Interface mutations in a nanobody designed against a DUF1857 protein

The target is a DUF1857 domain-containing protein from Chitinibacteraceae, and the sequence used may be a single domain of it. Its site is formed by helices, strands and loops that mix aromatic, aliphatic and charged side chains.

Target sequence: MRFEHLIEVNDANNPAVVALTTTQLWQGLMLRVETPQRFLEHIERVTVLERGDGWLLREVDFGRFVARDRITLVPHSVVRFDTEANAQHPGGSLAITLESPEEGHLFLRFVYDTPVPEPAAGAGEGEINYAAYLKAAYRQMDIDMMRHLRELAVLGQLD

The binder is a 124-residue nanobody (VHH) with the starting sequence: EVQLVESGGGVVQPGRSLRLSCAASGFTFSDYNMHWVRQAPGKGLEWIGNIYTNGNTLYNPSLKSLVTISRDDSTNTLYLQMNSLRAEDTAIYYCAKAERVGNFGGLVDKLDYWGKGTLVTVSS

Modelled complex:
């Protein structure tokens, strides 16, 4: 399954939305990389296994399973997560791209590329059967992240 | 032993409403997100929606105006309310128990256990 969606971060035509700079937005994305427990429930531990220039290898412990991500960074431009498959998780990728098509307008583009999880019981089918759920769930997670980033910006905690 | 038993299916006329139930046993129902899925004749499985342990719901956008999912943790029962039924809603309806799995630093649901389903036929 490949799923793409866009979140409008700044809108110069909507004064109710707190504006973020590209630097603030990038710092917010780095918090999701370094301290994902700020945005997601049920994380017991996060460990950075290796780190290099523009990349890191991370493990996230959810208690019942551990996810391992290779994360690639292009500063102020792209964060890419490559999650390894294991016995309990099919793996996949997420790319988050910062886009500024004109001054005052800032967007995040999310591109998910994942295997569709197989049903456990009896029916045994059909990658398409989970697609609507996965799209709804991924979109909601990303909307919630953006809400938290706006809250952090208001509190002066980005930069 | 995880068991999920759907009920409330049958033949209904177009435009009518129907409420399905799913009785759960063999696990702590209140600890798990629950889903409804359907399969029309000759089609693949279609996700209807879910309900989280906190009562929040997500729905398939194509069905959102037609369905409501609720849960009663005191009776270990999941519900699907369907309104304004059409012939294309004829399907076997399944409830499913979710396991949370990690992806991209977040949690999503994987449907590990399914009931046997209940048939809904929308026919005049």
């Amino acid at each position: 399954m490949r799923f793409e969606h866009l979140i409008e971060v700044n809108d110069a035509n909507n004064p109710a939305v707190v504006a973020l700079t590209t630097t603030q937005l990038w710092q917010g994305l780095m918090l999701r990389v370094e301290t994902p427990q700020r945005f997601l429930e049920h994380i017991e531990r996060v460990t950075v296994l290796e780190r290099g220039d523009g990349w890191l290898l991370r493990e996230v412990d959810f208690g019942r399973f551990v996810a391992r991500d290779r994360i690639t960074l292009v500063p102020h431009s792209v964060v890419r997560f490559d999650t390894e498959a294991n016995a309990q998780h099919p793996g996949g990728s997420l790319a988050i791209t910062l886009e500024s098509p004109e001054e005052g307008h800032l967007f995040l583009r999310f591109v998910y590329d994942t295997p569709v999880p197989e049903p456990a019981a009896g029916a045994g089918e059909g990658e398409i059967n989970y697609a609507a759920y996965l799209k709804a769930a991924y979109r909601q997670m990303d909307i919630d992240m953006m809400r938290h980033l706006r809250e952090l910006a208001v509190l002066g905690q980005l930069d | 032993e995880v068991q999920l038993v759907e009920s409330g299916g049958g033949v209904v006329q177009p435009g009518r409403s129907l409420r399905l139930s799913c009785a759960a046993s063999g696990f702590t129902f209140s600890d798990y997100n629950m889903h409804w899925v359907r399969q029309a004749p000759g089609k693949g499985l279609e996700w209807i929606g879910n309900i989280y342990t906190n009562g929040n719901t997500l729905y398939n956008p194509s069905l959102k105006s037609l369905v409501t999912i609720s849960r009663d943790d005191s009776t270990n029962t999941l519900y699907l309310q369907m309104n304004s039924l059409r012939a294309e809603d004829t399907a076997i309806y399944y409830c499913a128990k979710a396991e949370r799995v990690g992806n991209f630093g977040g949690l999503v649901d994987k449907l590990d256990y399914w009931g046997k389903g209940t048939l809904v036929t929308v026919s005049s």

All structures and changes in binding are computed predictions, and none is confirmed by measurement. Each candidate is made from and compared with the template, the best design so far. Numbering is sequential along each chain, and residues belong to the binder unless assigned to the target.

1. The L58→G, K110→E candidate may well bind far less tightly than the template, according to the prediction. L58 in CDR2 rests against target A136 and A137, while K110 in CDR3 only grazes target Q88. The candidate cannot be placed reliably on the target. Glycine has no side chain to cover the helical alanines, which may matter, though the charge reversal could also contribute. The starting design remains the template.

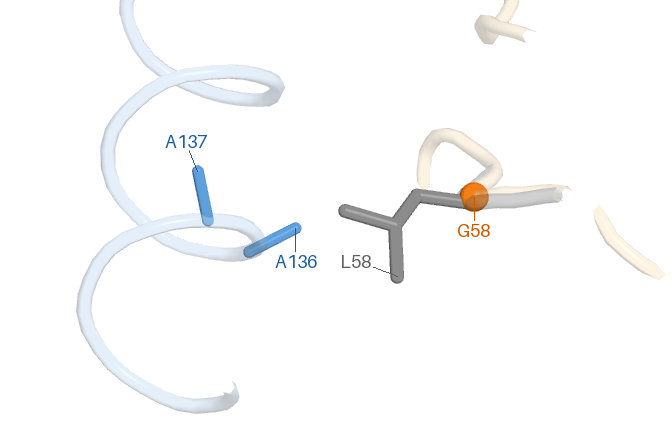
L58→G with the variant laid onto the earlier pose, showing the old side chain in gray, the new residue in orange and target A136 and A137 in blue. Here and below, any dashes link polar atoms that lie close in one sampled model; the text counts only contacts that most of the models share.

2. For F104→Y with G105→I, predicted affinity declines. F104 sits in a pocket lined by target T83, G92, S93, L94, Y112, T114 and Y138. The pose shifts, with I105 taking over part of this pocket and Y104 moving to hydrogen-bond with target R58 and D69. The new contacts apparently do not repay displacing the ring and losing its backbone hydrogen bonds to target R32 and T83. Neither mutation is kept.

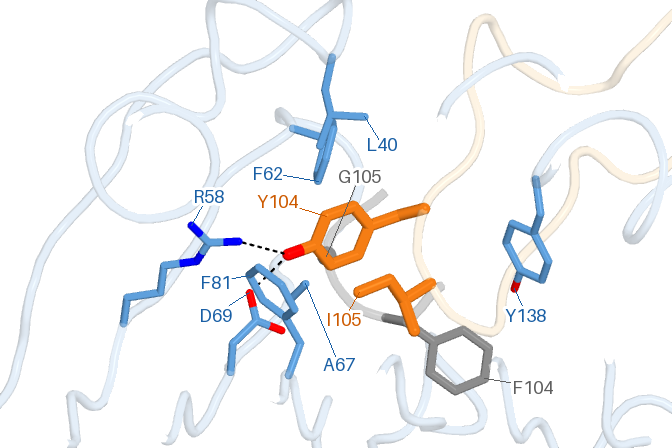
F104→Y and G105→I with the old binder laid onto the new pose, near target R58, F62, D69 and F81.

3. It would seem that L107→F with Y113→F leaves predicted affinity lower. F107 meets target H42, F62 and F65 just as leucine does, and position 113 makes no lasting contact in either form. The contacts do not explain the decline, and the template stands.

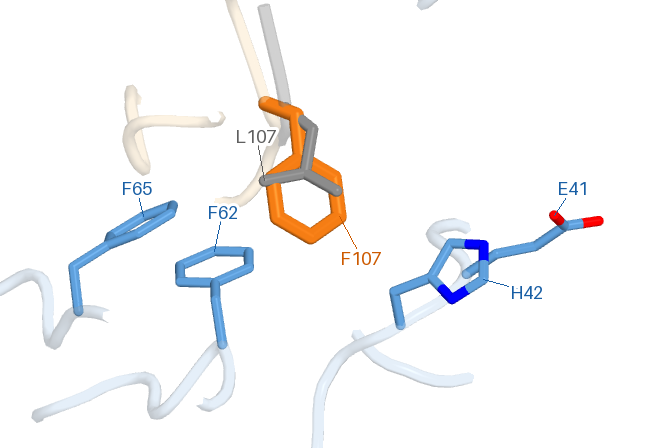
L107→F beside target H42, F62 and F65.

4. Taken as a pair, L58→F and K110→Y are expected to bind the target far less tightly than the template does. No dependable pose emerges. A phenyl ring may be too bulky where leucine meets target A136 and A137, but its effect cannot be separated from that of placing tyrosine near target Q88. Both are dropped.

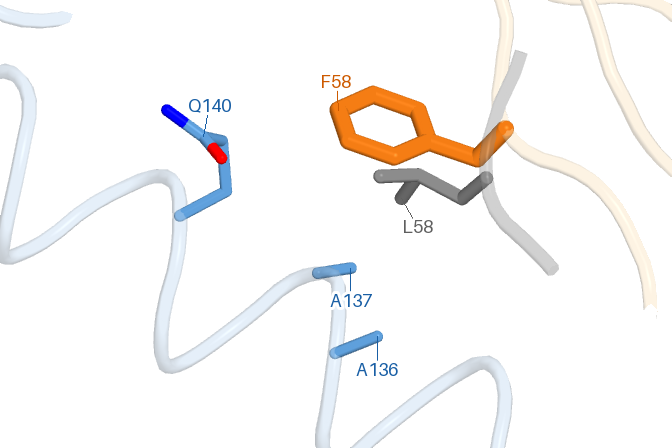
L58→F beside target A136, A137 and Q140.

5. For R100→K with D109→E, computed affinity falls steeply. In the template, R100 hydrogen-bonds to target H42, and D109 lies against target Y133 and forms a backbone hydrogen bond with it. The candidate's placement is uncertain. Both charges are preserved, so side-chain length or shape probably matters at one or both positions. The template is unchanged.

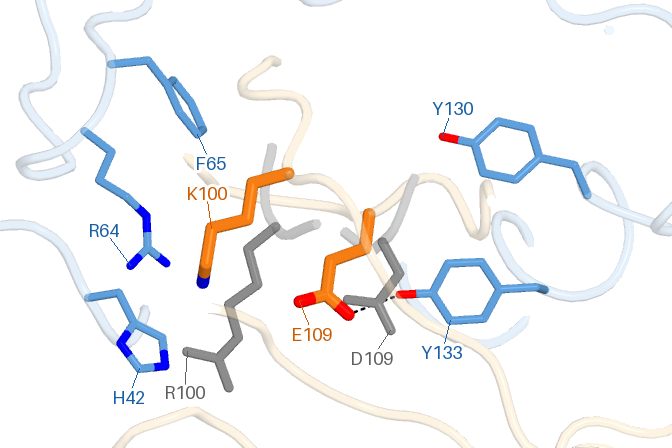
R100→K and D109→E with target H42, R64, Y130 and Y133.

6. N50→F with D109→I appears to leave modelled affinity much lower. N50 in CDR2 lightly brushes target Y133, the same ring that D109 engages. Putting large nonpolar groups in place of small polar ones may disturb the fit around this tyrosine, although there is no trustworthy pose to check. The pair is discarded.

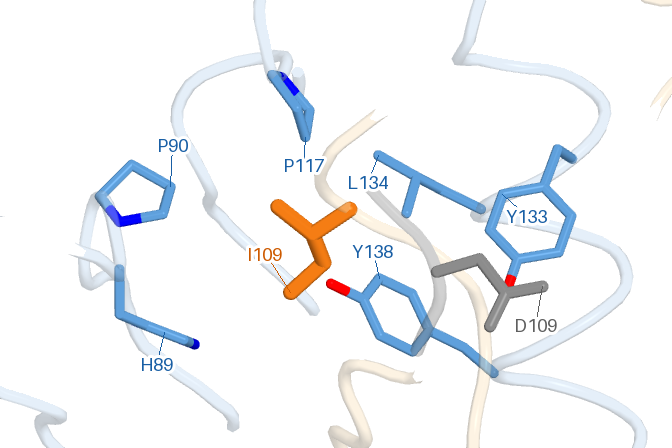
D109→I with the variant laid onto the earlier pose, near target H89, Y133, L134 and Y138.

7. The R100→L, G106→I candidate is predicted to bind far more weakly than the template. Leucine cannot reproduce the arginine's hydrogen bond to target H42. G106 makes only glancing contact with target L40, F62 and M141, and a β-branched residue may suit the loop poorly there. With the pose unresolved, either cause remains possible, and neither mutation is retained.

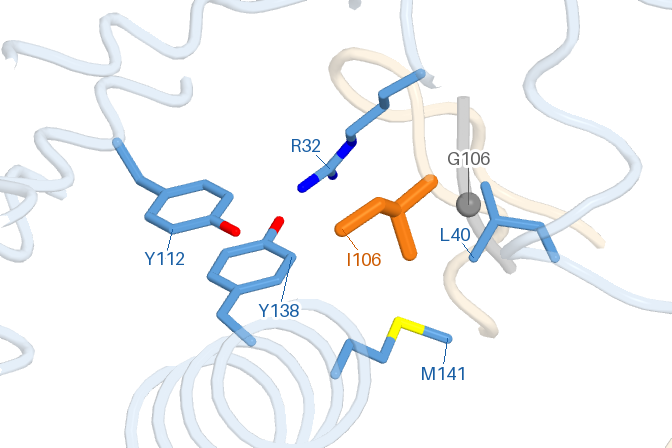
G106→I among target R32, L40, Y138 and M141.

8. For F104→L with D109→I, predicted affinity drops sharply. Leucine offers less surface than phenylalanine to the pocket around target L94, Y112 and Y138, and the model finds no settled placement. Because D109→I, next to target Y133, also occurs in candidate 6, the loss cannot be assigned to the missing ring alone. The template stays.

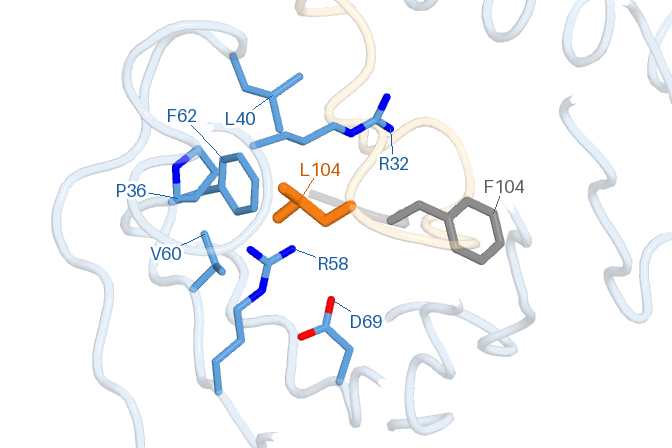
F104→L with target R32, L40, R58, F62 and D69.

9. It would seem that R100→F with N103→G leaves computed affinity far lower. The mutations remove the side chains that hydrogen-bond to target H42 and Y138, along with the asparagine's contact with target H89. Glycine may also loosen CDR3, but the candidate has no reliable pose to support this. It is set aside.

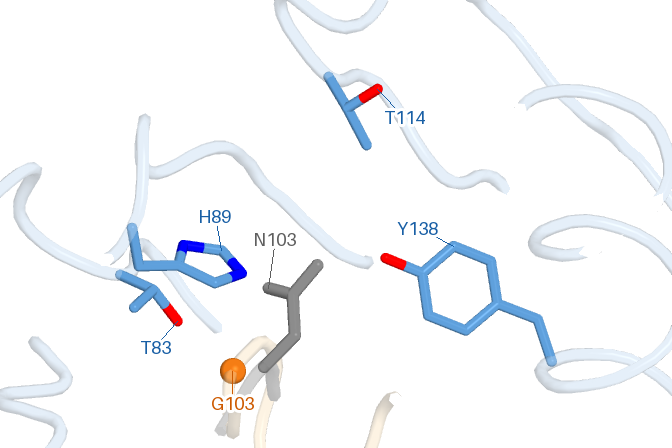
N103→G near target T83, H89, T114 and Y138.

10. The N103→I, K110→Q candidate may well bind less tightly than the template, the model suggests. I103 gives up the hydrogen bond to target Y138 and lies against target T83, H89 and G91. Q110 hydrogen-bonds to the backbone of target Q88, while L58 loses touch with target A136. These mixed changes offer no clear cause, and neither mutation is carried forward.

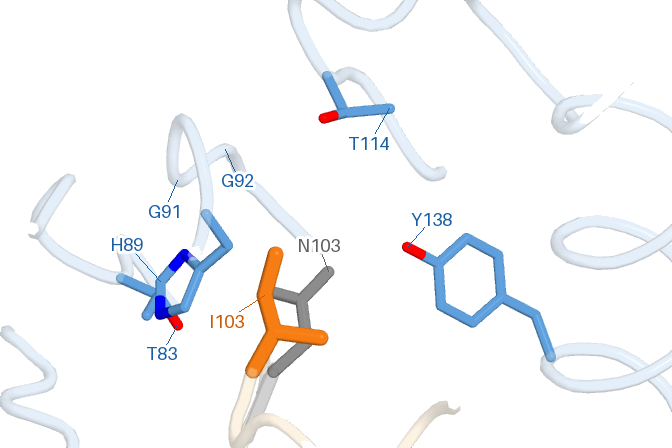
N103→I near target T83, H89, G91 and Y138.

11. For G106→Y with L111→F, predicted affinity improves. Where glycine hardly reaches the target, Y106 fits against target R32, L40, Y138 and M141 and hydrogen-bonds to target D142 and the M141 backbone. F111 turns a marginal contact with target Y130 into packing against target I128 and Y130. N103 and K110 also gain hydrogen bonds, to target T83 and the Q88 backbone respectively. Tyrosine plausibly suits a space with both nonpolar walls and polar partners, although either ring could supply the benefit. This candidate becomes the template.

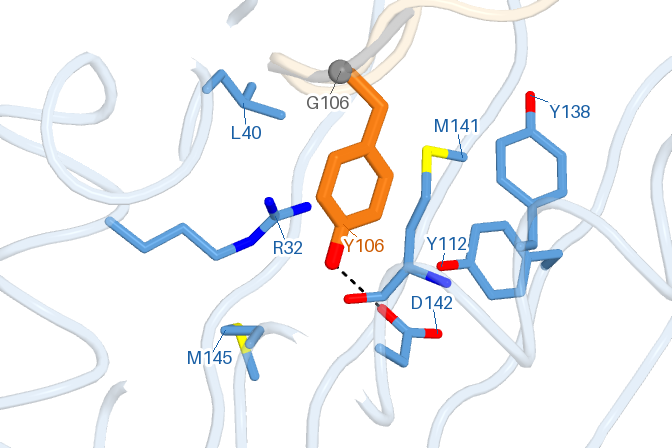
G106→Y among target R32, L40, Y138, M141 and D142.

12. V101→Y with L107→Y appears to leave expected affinity far below that of the new template. V101 lies against target Q88 and H89, and L107 against target H42, F62 and F65. Both positions already meet the surface and may lack room for a larger, more polar ring, though the candidate's pose is undetermined. Both mutations are dropped.

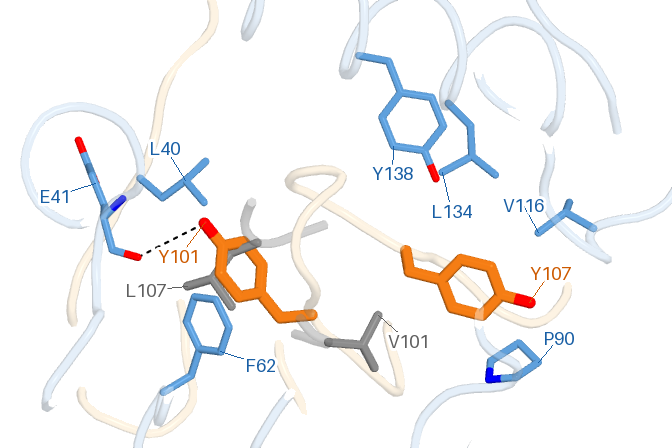
V101→Y and L107→Y with target L40, F62, P90, L134 and Y138.

13. The K110→F, F111→M candidate is modelled as binding much less tightly than the template. F110 exchanges the hydrogen bond to the target Q88 backbone for contact with target Y130. M111 stays on that tyrosine and adds a backbone hydrogen bond, but no longer reaches target I128. L58 and V101 also lose contact with target Q140 and Q88 respectively. Gathering contacts on one tyrosine seems a poor trade for broader coverage, and the template is retained.

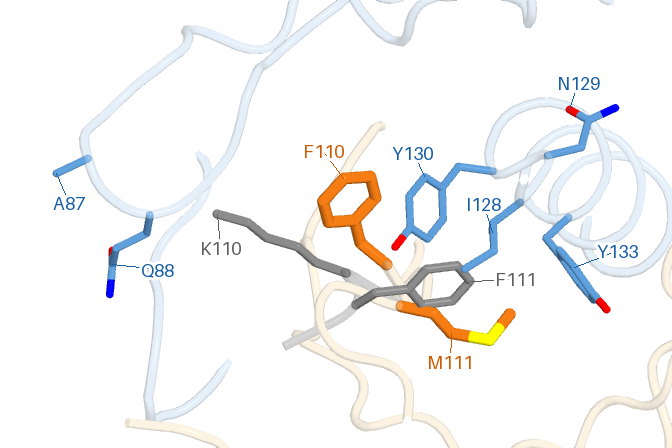
K110→F and F111→M near target Q88, I128 and Y130.

14. For N103→L with K110→S, computed affinity rises. L103 trades hydrogen bonds to target T83 and Y138 for packing against target T83, H89 and G91. S110 only skims target Y130, and neither it nor V101 holds target Q88. Nonpolar packing may compensate for the lost bonds. However, I103 reaches the same residues in candidate 10, so the difference could lie in side-chain branching, position 110 or the changed template. Both mutations join the template.

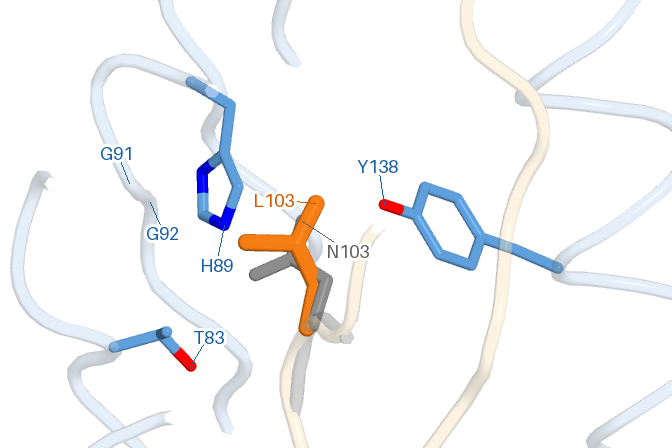
N103→L beside target T83, H89, G91 and Y138.

15. It would seem that H35→L with L107→Q leaves predicted affinity far lower. Position 35 in CDR1 loses its contact with target Y133. Q107 keeps target F62 but loses target H42 and F65, and the G105 backbone no longer bonds to that histidine. Polar glutamine probably suits this aromatic patch poorly, though L35 may share the cost. Gains elsewhere, including a salt bridge from E99 to target R64, appear insufficient, and the pair is rejected.

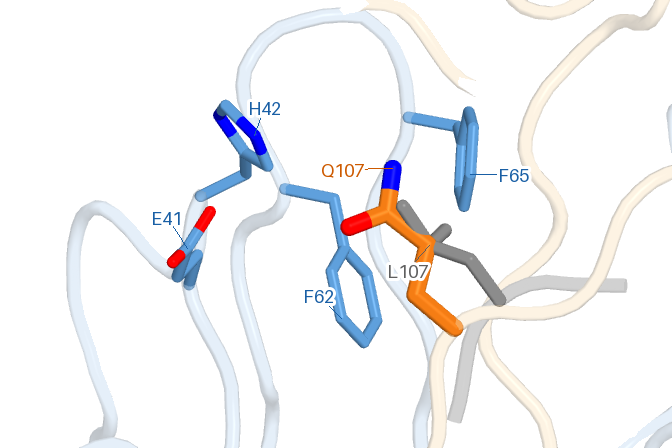
L107→Q beside target H42, F62 and F65.

16. The L103→Q, Y106→M candidate is expected to bind far more weakly than the template. Methionine cannot supply the tyrosine's hydrogen bonds to target R32, D142 and the M141 backbone, and glutamine puts an amide where leucine meets target T83, H89 and G91. Either change could matter, and the modelled placement is unreliable. Neither is kept.

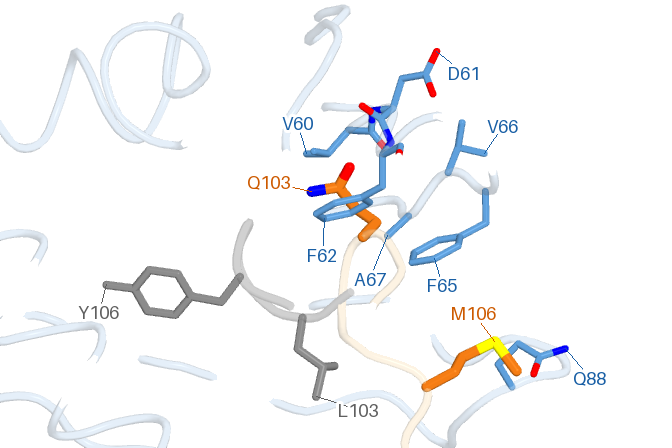
L103→Q and Y106→M with the variant laid onto the earlier pose, near target V60, F62, F65 and Q88.

17. For H35→Y with Y106→E, modelled affinity declines greatly. No credible pose results. In the template's arrangement, glutamate would replace the ring lying against target L40 and M141 and bring a negative charge near target D142, which is probably unfavorable. Y35 might also crowd target Y133. The template stands.

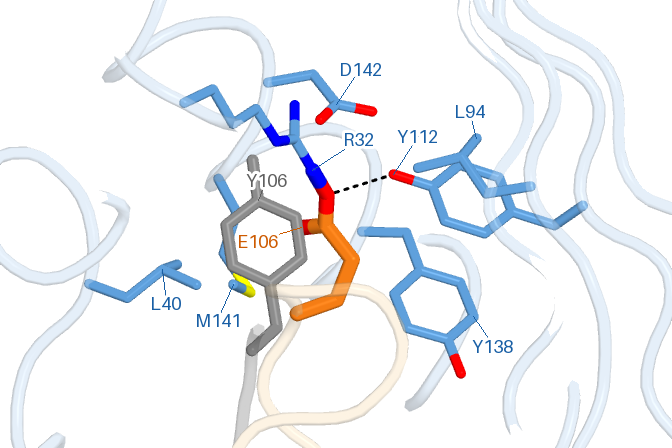
Y106→E among target R32, L40, M141 and D142.

18. Y52→F with G105→L seems to leave predicted affinity much lower. Position 52 makes no stable contact before or after. L105 loses the glycine's backbone hydrogen bond to target H42 and reaches target F81 and L94 in the pocket used by F104. The pose shifts, separating L58, V101 and L103 from target A136, H89 and T83 respectively. As in candidate 2, a side chain at 105 appears to compete for that pocket. The pair is discarded.

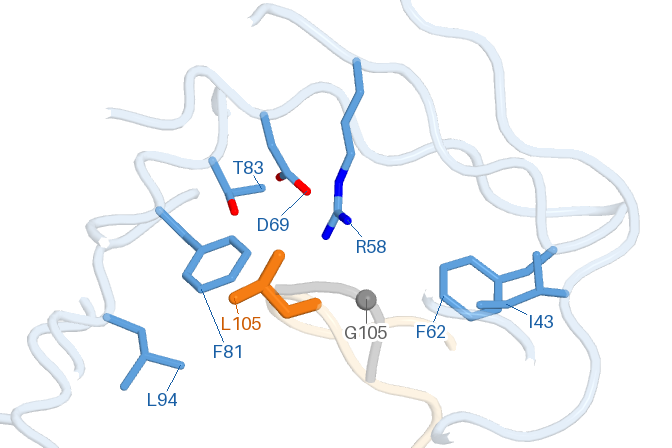
G105→L with target I43, F62, F81, T83 and L94.

Candidate 14 is the best design overall. It carries N103→L, G106→Y, K110→S and L111→F, has a confidently modelled interface and is predicted to bind far better than the starting design.

Final sequence: EVQLVESGGGVVQPGRSLRLSCAASGFTFSDYNMHWVRQAPGKGLEWIGNIYTNGNTLYNPSLKSLVTISRDDSTNTLYLQMNSLRAEDTAIYYCAKAERVGLFGYLVDSFDYWGKGTLVTVSS

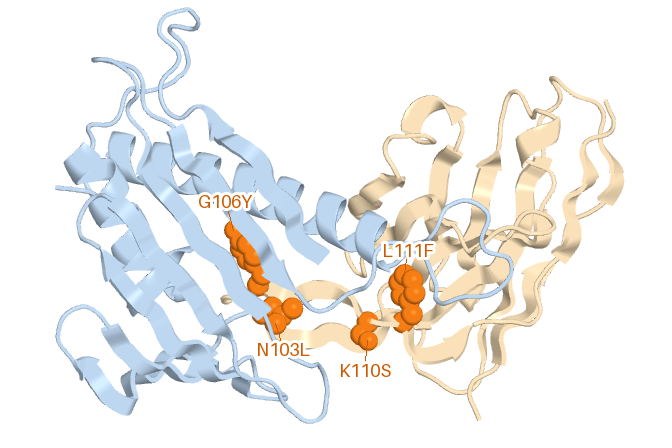
The final complex, with the target in pale blue, the binder in pale orange and side chains that differ from the start as orange spheres.

The predictions favor an interface carried mainly by CDR3, although the paired mutations make each single-position preference an inference. At its center, F104 fills the pocket around target F81, L94, Y112 and Y138, and G105 stays small. Y106 offers a ring to target L40 and M141 and hydrogen bonds to target R32 and D142. Medium aliphatic side chains suit the flanks: V101 and L103 at target H89, L107 at target H42, F62 and F65, and V108 at target L134 and Y138.

Further out, the favored design places aromatic F111 against target I128 and Y130, with framework L45 and W114 also meeting that isoleucine. H35, W47 and D109 surround target Y133, and L58 covers target A136 and A137. Position 110 can be as small as serine. The predictions argue against bulky residues at 105, aromatic rings at 58, 101, 107 or 110, glutamine at 107, and replacement of H35, R100, F104, Y106 or D109. They favor adding bulk where the surface is only loosely contacted while preserving the side chains that already fit.